Engineer: The target is a PTS EIIB type-2 domain-containing protein from Eubacteriales, possibly just one domain of it.

Target sequence: MKRVIIACGSGIATSTIICNGVEKLLEEHGIAHQIVQCSLSEVASQTDNADLIVSSMPIGQDFGIPKVVGMAFLTGIGMEKVKEDILKALA

Starting nanobody: QVQLVESGGGLVQAGGSLRLSCAASGRIGRIVVMGWFRQAPGKERESVAAIIWEDGSPHYADSVKGRFTISRDNSKNTVYLQMNSLKPEDTAVYYCAARIQDPYDPYKIFSYWGQGTQVTVSS

Computed backbone of the complex, before any changes:
């Protein structure tokens, strides 16, 4: 069971789109997962037992777990690299 | 419900510049992303540049970064693609596309497309 944090700023549409894209990717690869959506300011309180952070913006703070910026799920630009980075982080 | 009209394509020599425009009309209030795609003969359509509607932030494919600039004019609901330092490899049909927030299908990426405008870069 992989625990993934989806961290976004104030945009509800952005958060939903990134979350749906990550869920689709993990389902396609048969990865058992649990999604936690939160704001960027809440990430630090959610990192216990988390395996990956996917965010709408770069996060400078180091939580000791992988971080991926997921804007490709909105724009379509760089999608293959983002998917590879997510899968590598959860391998 | 959203109509997109591209303009500004044409023939230009390598090293030259073109500016593409995409005018959006109809029910545009739900647009989340507008972007430019291109398709060269015998190749798959590829994303070139996108602009996030809520904050105006631009995003670019690596192949055009530093040469192309996407921008918008909210007063006219128009998105622009300034293409500088054009190469023969940039020859393609360029499409404007829009992504809306769709509460019934959140997985839909780009729902509305223009007819395309030809850009040809000669050596």
């Amino acid at each position: 069971m992989k625990r993934v944090i989806i961290a976004c700023g104030s945009g509800i549409a952005t958060s939903t789109i990134i979350c749906n894209g990550v869920e689709k990717l993990l389902e396609e690869h048969g990865i058992a997962h649990q999604i936690v959506q939160c704001s960027l300011s809440e990430v630090a309180s959610q990192t216990d037992n988390a395996d990956l952070i996917v965010s709408s913006m770069p996060i400078g703070q180091d939580f000791g777990i992988p971080k991926v910026v997921g804007m490709a799920f909105l724009t379509g630009i760089g999608m293959e690299k983002v998917k590879e980075d997510i899968l590598k982080a959860l391998a | 419900q959203v109509q997109l009209v591209e303009s500004g394509g044409g023939l230009v020599q390598a090293g030259g510049s073109l500016r593409l425009s995409c005018a959006a009309s109809g029910r545009i209030g739900r647009i989340v992303v507008m972007g430019w795609f291109r398709q060269a003969p015998g190749k798959e359509r590829e994303s070139v540049a996108a602009i996030i509607w809520e904050d105006g932030s631009p995003h670019y494919a690596d192949s055009v970064k530093g040469r192309f600039t996407i921008s918008r004019d909210n007063s006219k609901n128009t998105v622009y693609l300034q293409m500088n330092s054009l190469k023969p490899e940039d020859t393609a049909v360029y499409y404007c596309a829009a992504r809306i927030q769709d509460p019934y299908d959140p997985y839909k990426i780009f729902s509305y497309w223009g007819q395309g405008t030809q850009v040809t870069v000669s050596s």

Where is the site?

Analyst: It is a largely hydrophobic patch: I12, A13, T16, I17, M71, F73, L74 and T75 in helices, and S10, G76 and I77 in loops. Both chains are numbered sequentially, without an antibody scheme. All structures and outcomes here are computed, with no experimental backing.

Engineer: The first candidate is R99->W in the binder's CDR3. The arginine lies against target I17 and hydrogen-bonds to the backbone of F73 and L74. How does binding shift, if at all?

Analyst: Upward, by prediction, so this becomes the parent. W99 keeps I17 but loses the hydrogen bonds. The pose moves, bringing binder V32 onto A13 and I17, and binder S47 onto G76. Nonpolar packing probably suits this spot better than a charge.

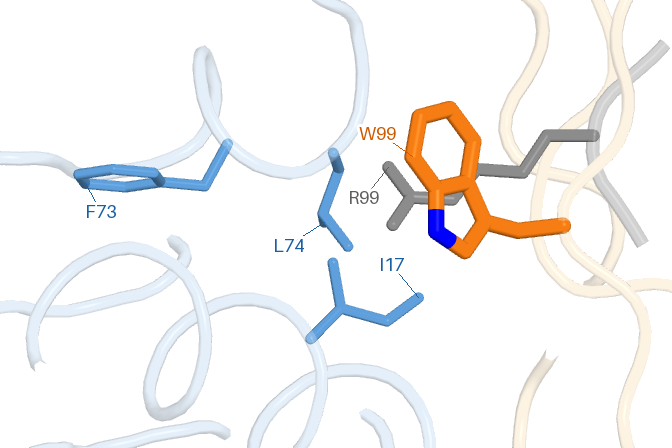
R99->W beside target I17, F73 and L74, with the old side chain gray, the new one orange and target residues blue. Here and below, any dashes link polar atoms that lie close in one sampled model; the text goes by what most predictions agree on, which may be fewer bonds.

Engineer: Y107 in CDR3 rests on target I12. Is Y107->D better, worse or a tie?

Analyst: Far worse in the prediction, with no reliable pose emerging. A carboxylate is presumably a poor replacement for a ring covering isoleucine.

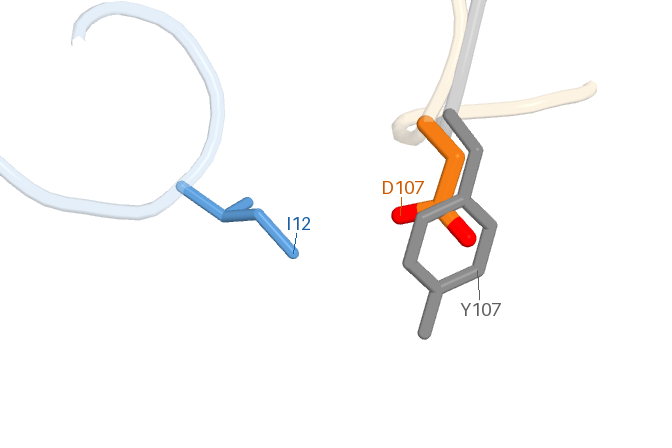
Y107->D laid onto the parent's pose, near target I12.

Engineer: I'm thinking about E54->R in CDR2, where the glutamate only grazes target S10. Worth it?

Analyst: Not for binding; no change is expected. R54 hydrogen-bonds to the S10 backbone, perhaps too exposed to water to pay off. E54 stays.

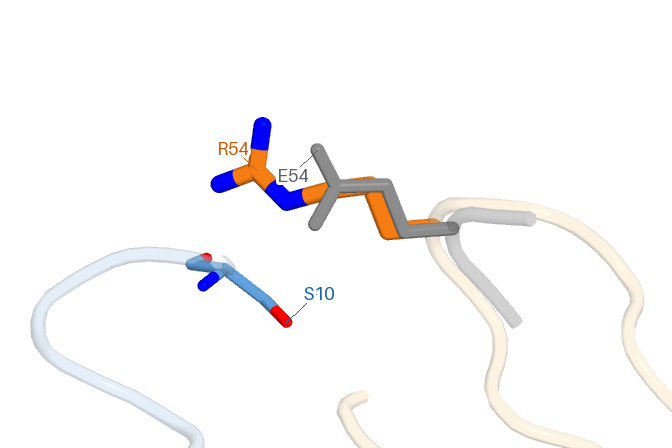
E54->R near target S10.

Engineer: I52 in CDR2 contacts target M71 and L74. Does I52->L leave binding unchanged?

Analyst: Yes, as modelled. Leucine holds M71 and lets go of L74, but similar size and hydrophobicity seem sufficient. The parent stands.

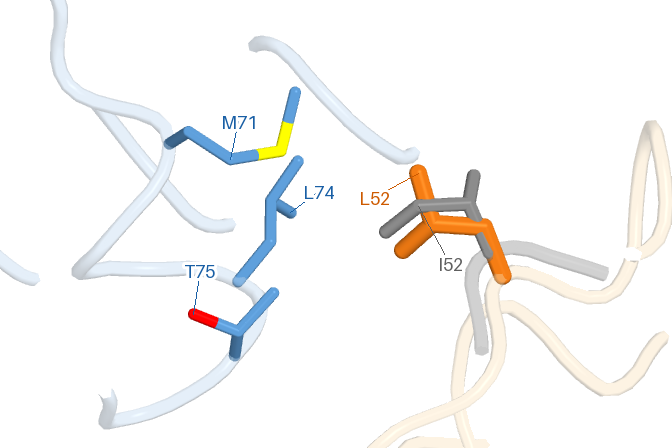
I52->L with target M71, L74 and T75.

Engineer: Is it true that Y107->S, replacing the ring on target I12, would leave binding unaffected?

Analyst: No, predicted binding drops. Serine merely brushes T16, and binder W99 loses I17, although binder Q101 picks up A13. With a neutral replacement also losing ground, the missing ring is the likely common problem.

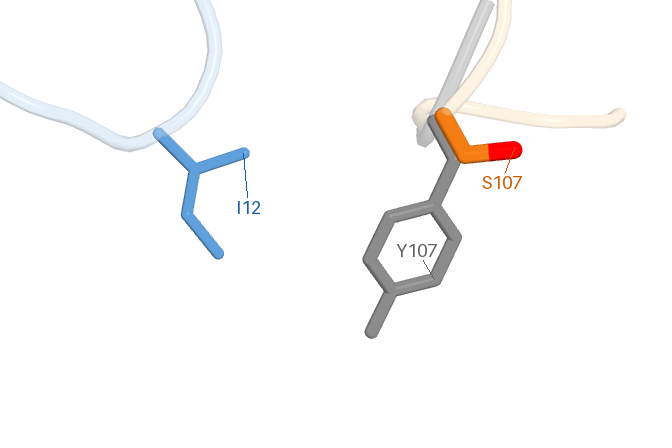
Y107->S near target I12.

Engineer: How does binding shift with I52->M, at the isoleucine touching target M71 and L74?

Analyst: No real shift is predicted, so I52 remains. Methionine keeps L74 and gives up M71, again suggesting some latitude among medium-sized hydrophobic residues.

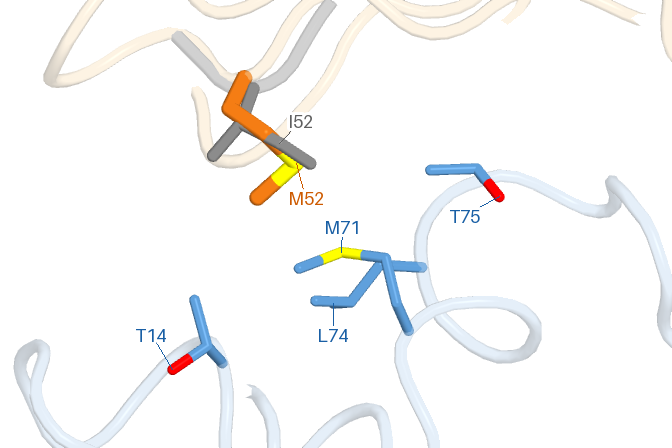
I52->M with target T14, M71, L74 and T75.

Engineer: I28 in CDR1 has no consistent contact with the target. How would you tag I28->G?

Analyst: Better, by prediction, and it joins W99 in the parent. Glycine has no consistent contact either, so contacts don't explain the gain. Added loop freedom is only a guess.

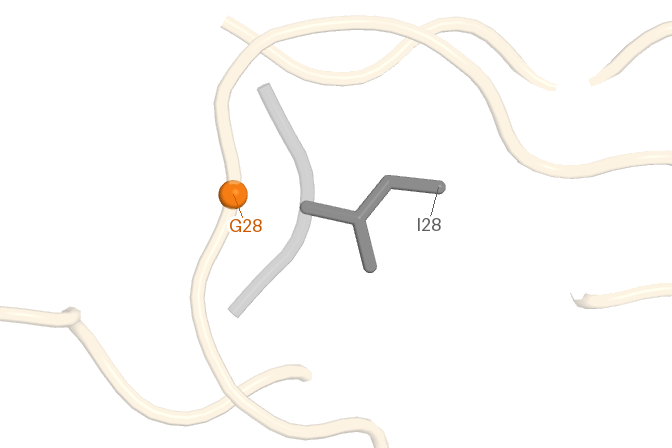
I28->G, with no target residue close enough to draw.

Engineer: In this parent, I52 still meets target M71 and L74. Is I52->L worth it here?

Analyst: Binding is expected to stay about level, so it isn't kept. L52 again retains only M71, and binder V33 also loses L74. The similar side chain appears to be an adequate stand-in.

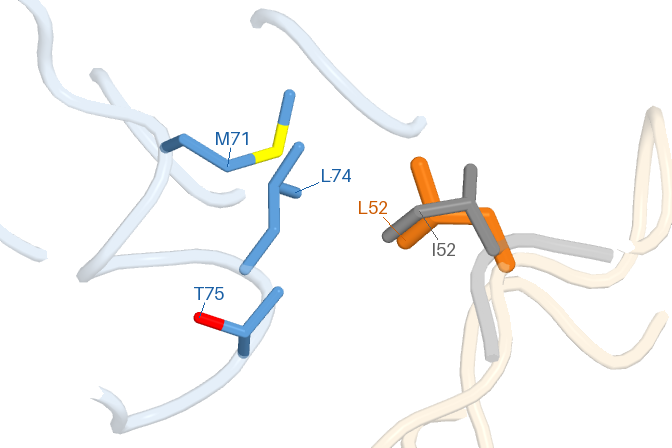
I52->L in the G28 parent, with target M71, L74 and T75.

Engineer: P103 in CDR3 makes no lasting target contact. Does P103->A leave binding unchanged?

Analyst: Yes, essentially unchanged in the model. Alanine makes none either, and the loop apparently tolerates losing proline's rigidity. The parent keeps P103.

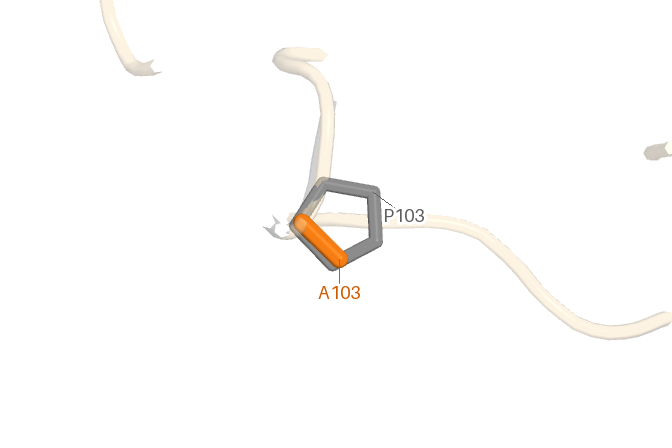
P103->A, with no target residue within drawing range.

Engineer: W99 now only skims target I17. Would W99->L leave binding unaffected?

Analyst: No, computed binding rises, and L99 is carried forward with G28. Leucine settles against I17 and binder S47 gains I77, while binder V33 loses L74 and binder H59 loses M71. Both nonpolar residues improve on their predecessor here, and the smaller one probably fits more snugly.

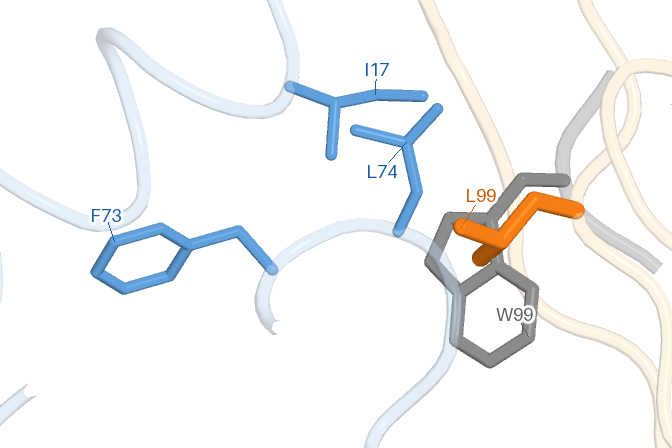
W99->L beside target I17, F73 and L74.

Engineer: V32 in CDR1 sits against target A13 and I17. Which way does binding move with V32->K, if either?

Analyst: Downward, in the prediction. Lysine keeps A13 but loses I17, and binder V33 regaining L74 doesn't make up for it. A charge likely sits poorly on this nonpolar helix face.

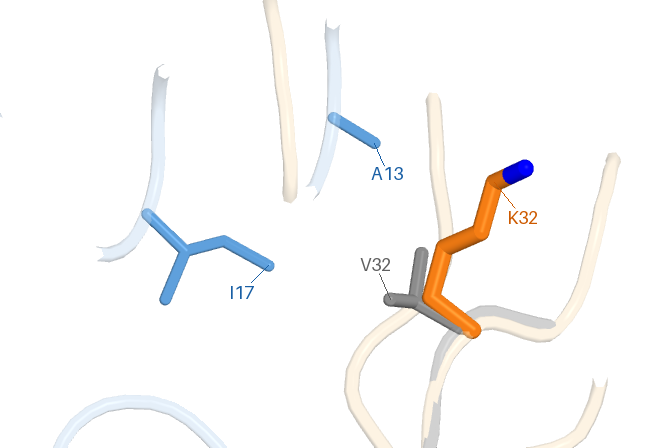
V32->K with target A13 and I17.

Engineer: A50 in CDR2 touches target T75. Better, worse or tie for A50->G?

Analyst: Worse, as computed. Glycine loses T75 and has only a glancing contact with I77. Alanine's methyl group seems to fill a small space that matters.

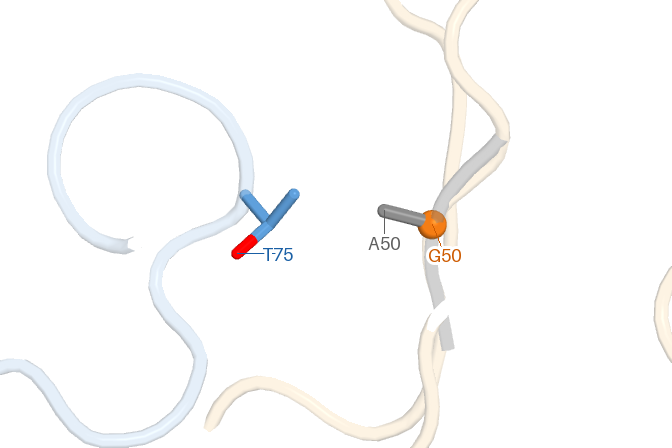
A50->G beside target T75.

Engineer: What about F110->Y in CDR3, where the phenylalanine has no stable target contact? Worth making?

Analyst: No change in binding is expected, and F110 stays. Tyrosine doesn't engage the target either, so its hydroxyl presumably has little to offer.

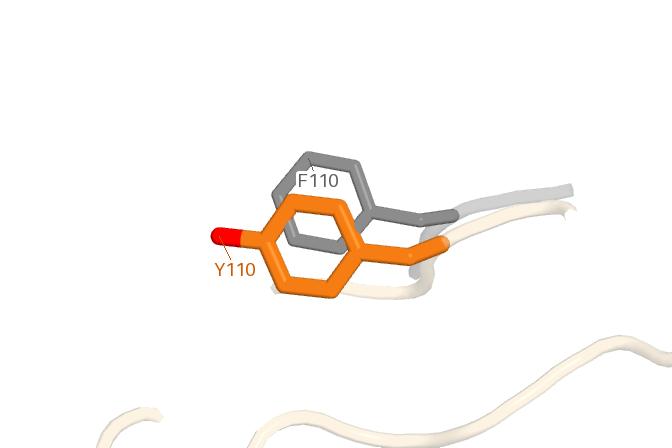
F110->Y, with no target residue near enough to show.

Engineer: Its CDR3 neighbor S111 also lacks a steady contact. Is binding unchanged by S111->E?

Analyst: Yes, by prediction. Glutamate forms no steady contact, which may be why the charge is tolerated. It isn't adopted.

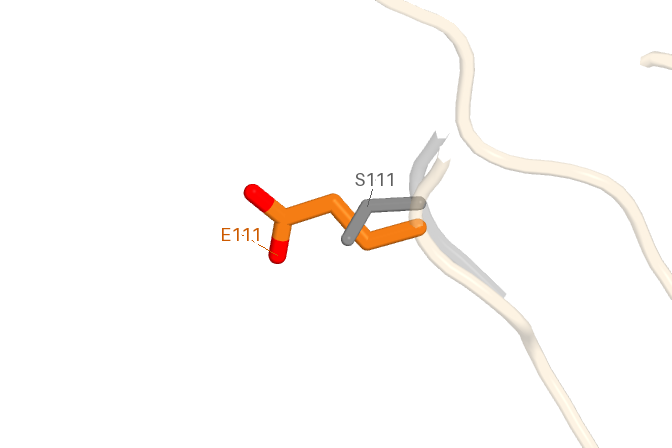
S111->E, with no target residue close enough to draw.

Engineer: Is it true that V32->I, at the valine on target A13 and I17, leaves binding unaffected?

Analyst: Yes, the modelled result is about equal, so V32 stays. Isoleucine preserves both contacts. Set beside lysine, this suggests that a branched nonpolar residue suits the position, with nothing gained from an extra carbon.

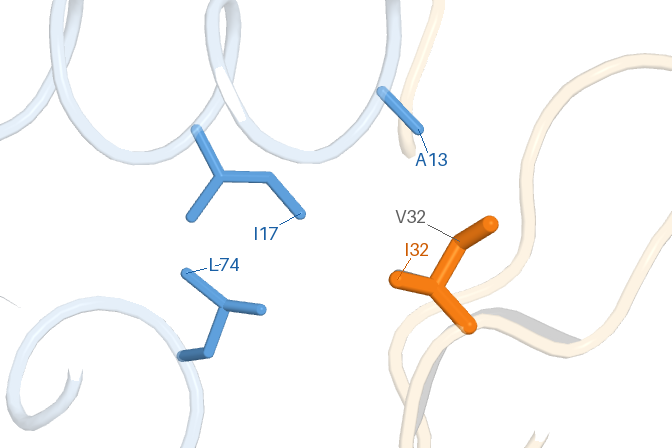
V32->I with target A13, I17 and L74.

Engineer: How does binding respond to I52->W, replacing the isoleucine against target M71 and L74?

Analyst: It is predicted to fall sharply, and no trustworthy pose results. Since leucine and methionine are tolerated, the rigid indole is probably too bulky.

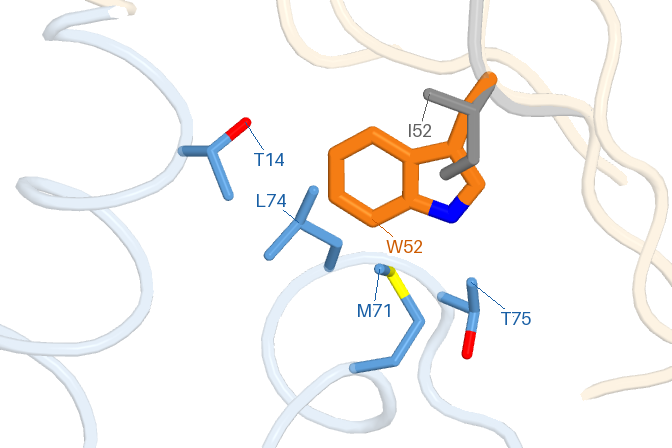
I52->W laid onto the parent's pose, with target T14, M71, L74 and T75.

Engineer: I109 in CDR3 spans target A13, T16 and I17. Which tag does I109->K get?

Analyst: Worse, by a large predicted margin. Lysine still reaches A13 and I17 but loses T16. The likely cost is placing a charge against a mostly hydrophobic surface.

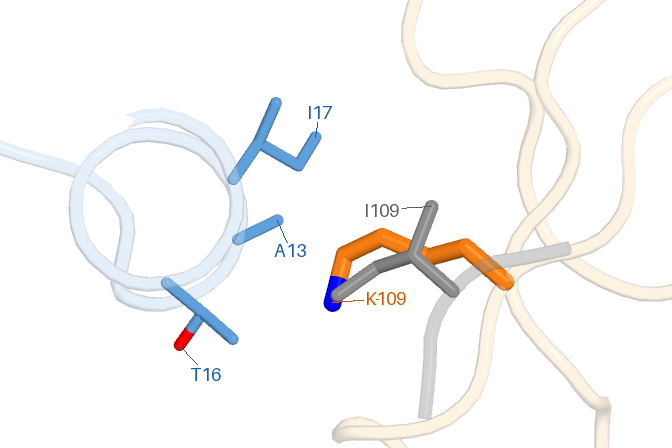
I109->K with target A13, T16 and I17.

Engineer: Which design comes out best overall?

Analyst: The one carrying I28->G and R99->L, the latter reached through tryptophan. Its predicted binding is far better than the start's, though confidence in the modelled interface is only moderate.

Final sequence: QVQLVESGGGLVQAGGSLRLSCAASGRGGRIVVMGWFRQAPGKERESVAAIIWEDGSPHYADSVKGRFTISRDNSKNTVYLQMNSLKPEDTAVYYCAALIQDPYDPYKIFSYWGQGTQVTVSS

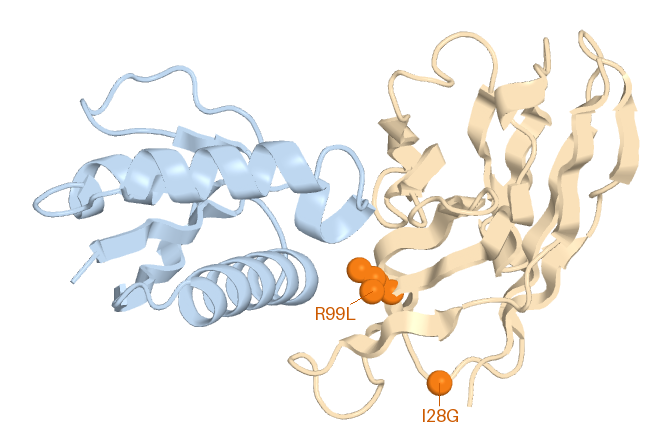
The final complex, with the target pale blue, the binder pale orange and side chains differing from the start as orange spheres.

Engineer: So what does this target want from a binder?

Analyst: The predictions favor well-fitted nonpolar side chains. Along the target's I12 to I17 stretch, binder V32, L99 and I109 converge on I17, while P106 and Y107 cover I12. They favor valine or isoleucine at binder position 32, leucine at 99, the ring at 107 and isoleucine at 109.

On the target's M71 to I77 stretch, they favor a medium hydrophobic residue at binder position 52 and alanine's methyl at 50. Binder H59 also meets T75, and framework S47 hydrogen-bonds to the T75 backbone while touching G76 and I77, though neither is varied. Glycine is favored at binder 28 for unclear reasons, and the substitutions at 54, 103, 110 and 111 make little difference.

The predictions argue against lysine at binder 32 or 109, arginine at 99, small polar residues at 107, glycine at 50 and tryptophan at 52.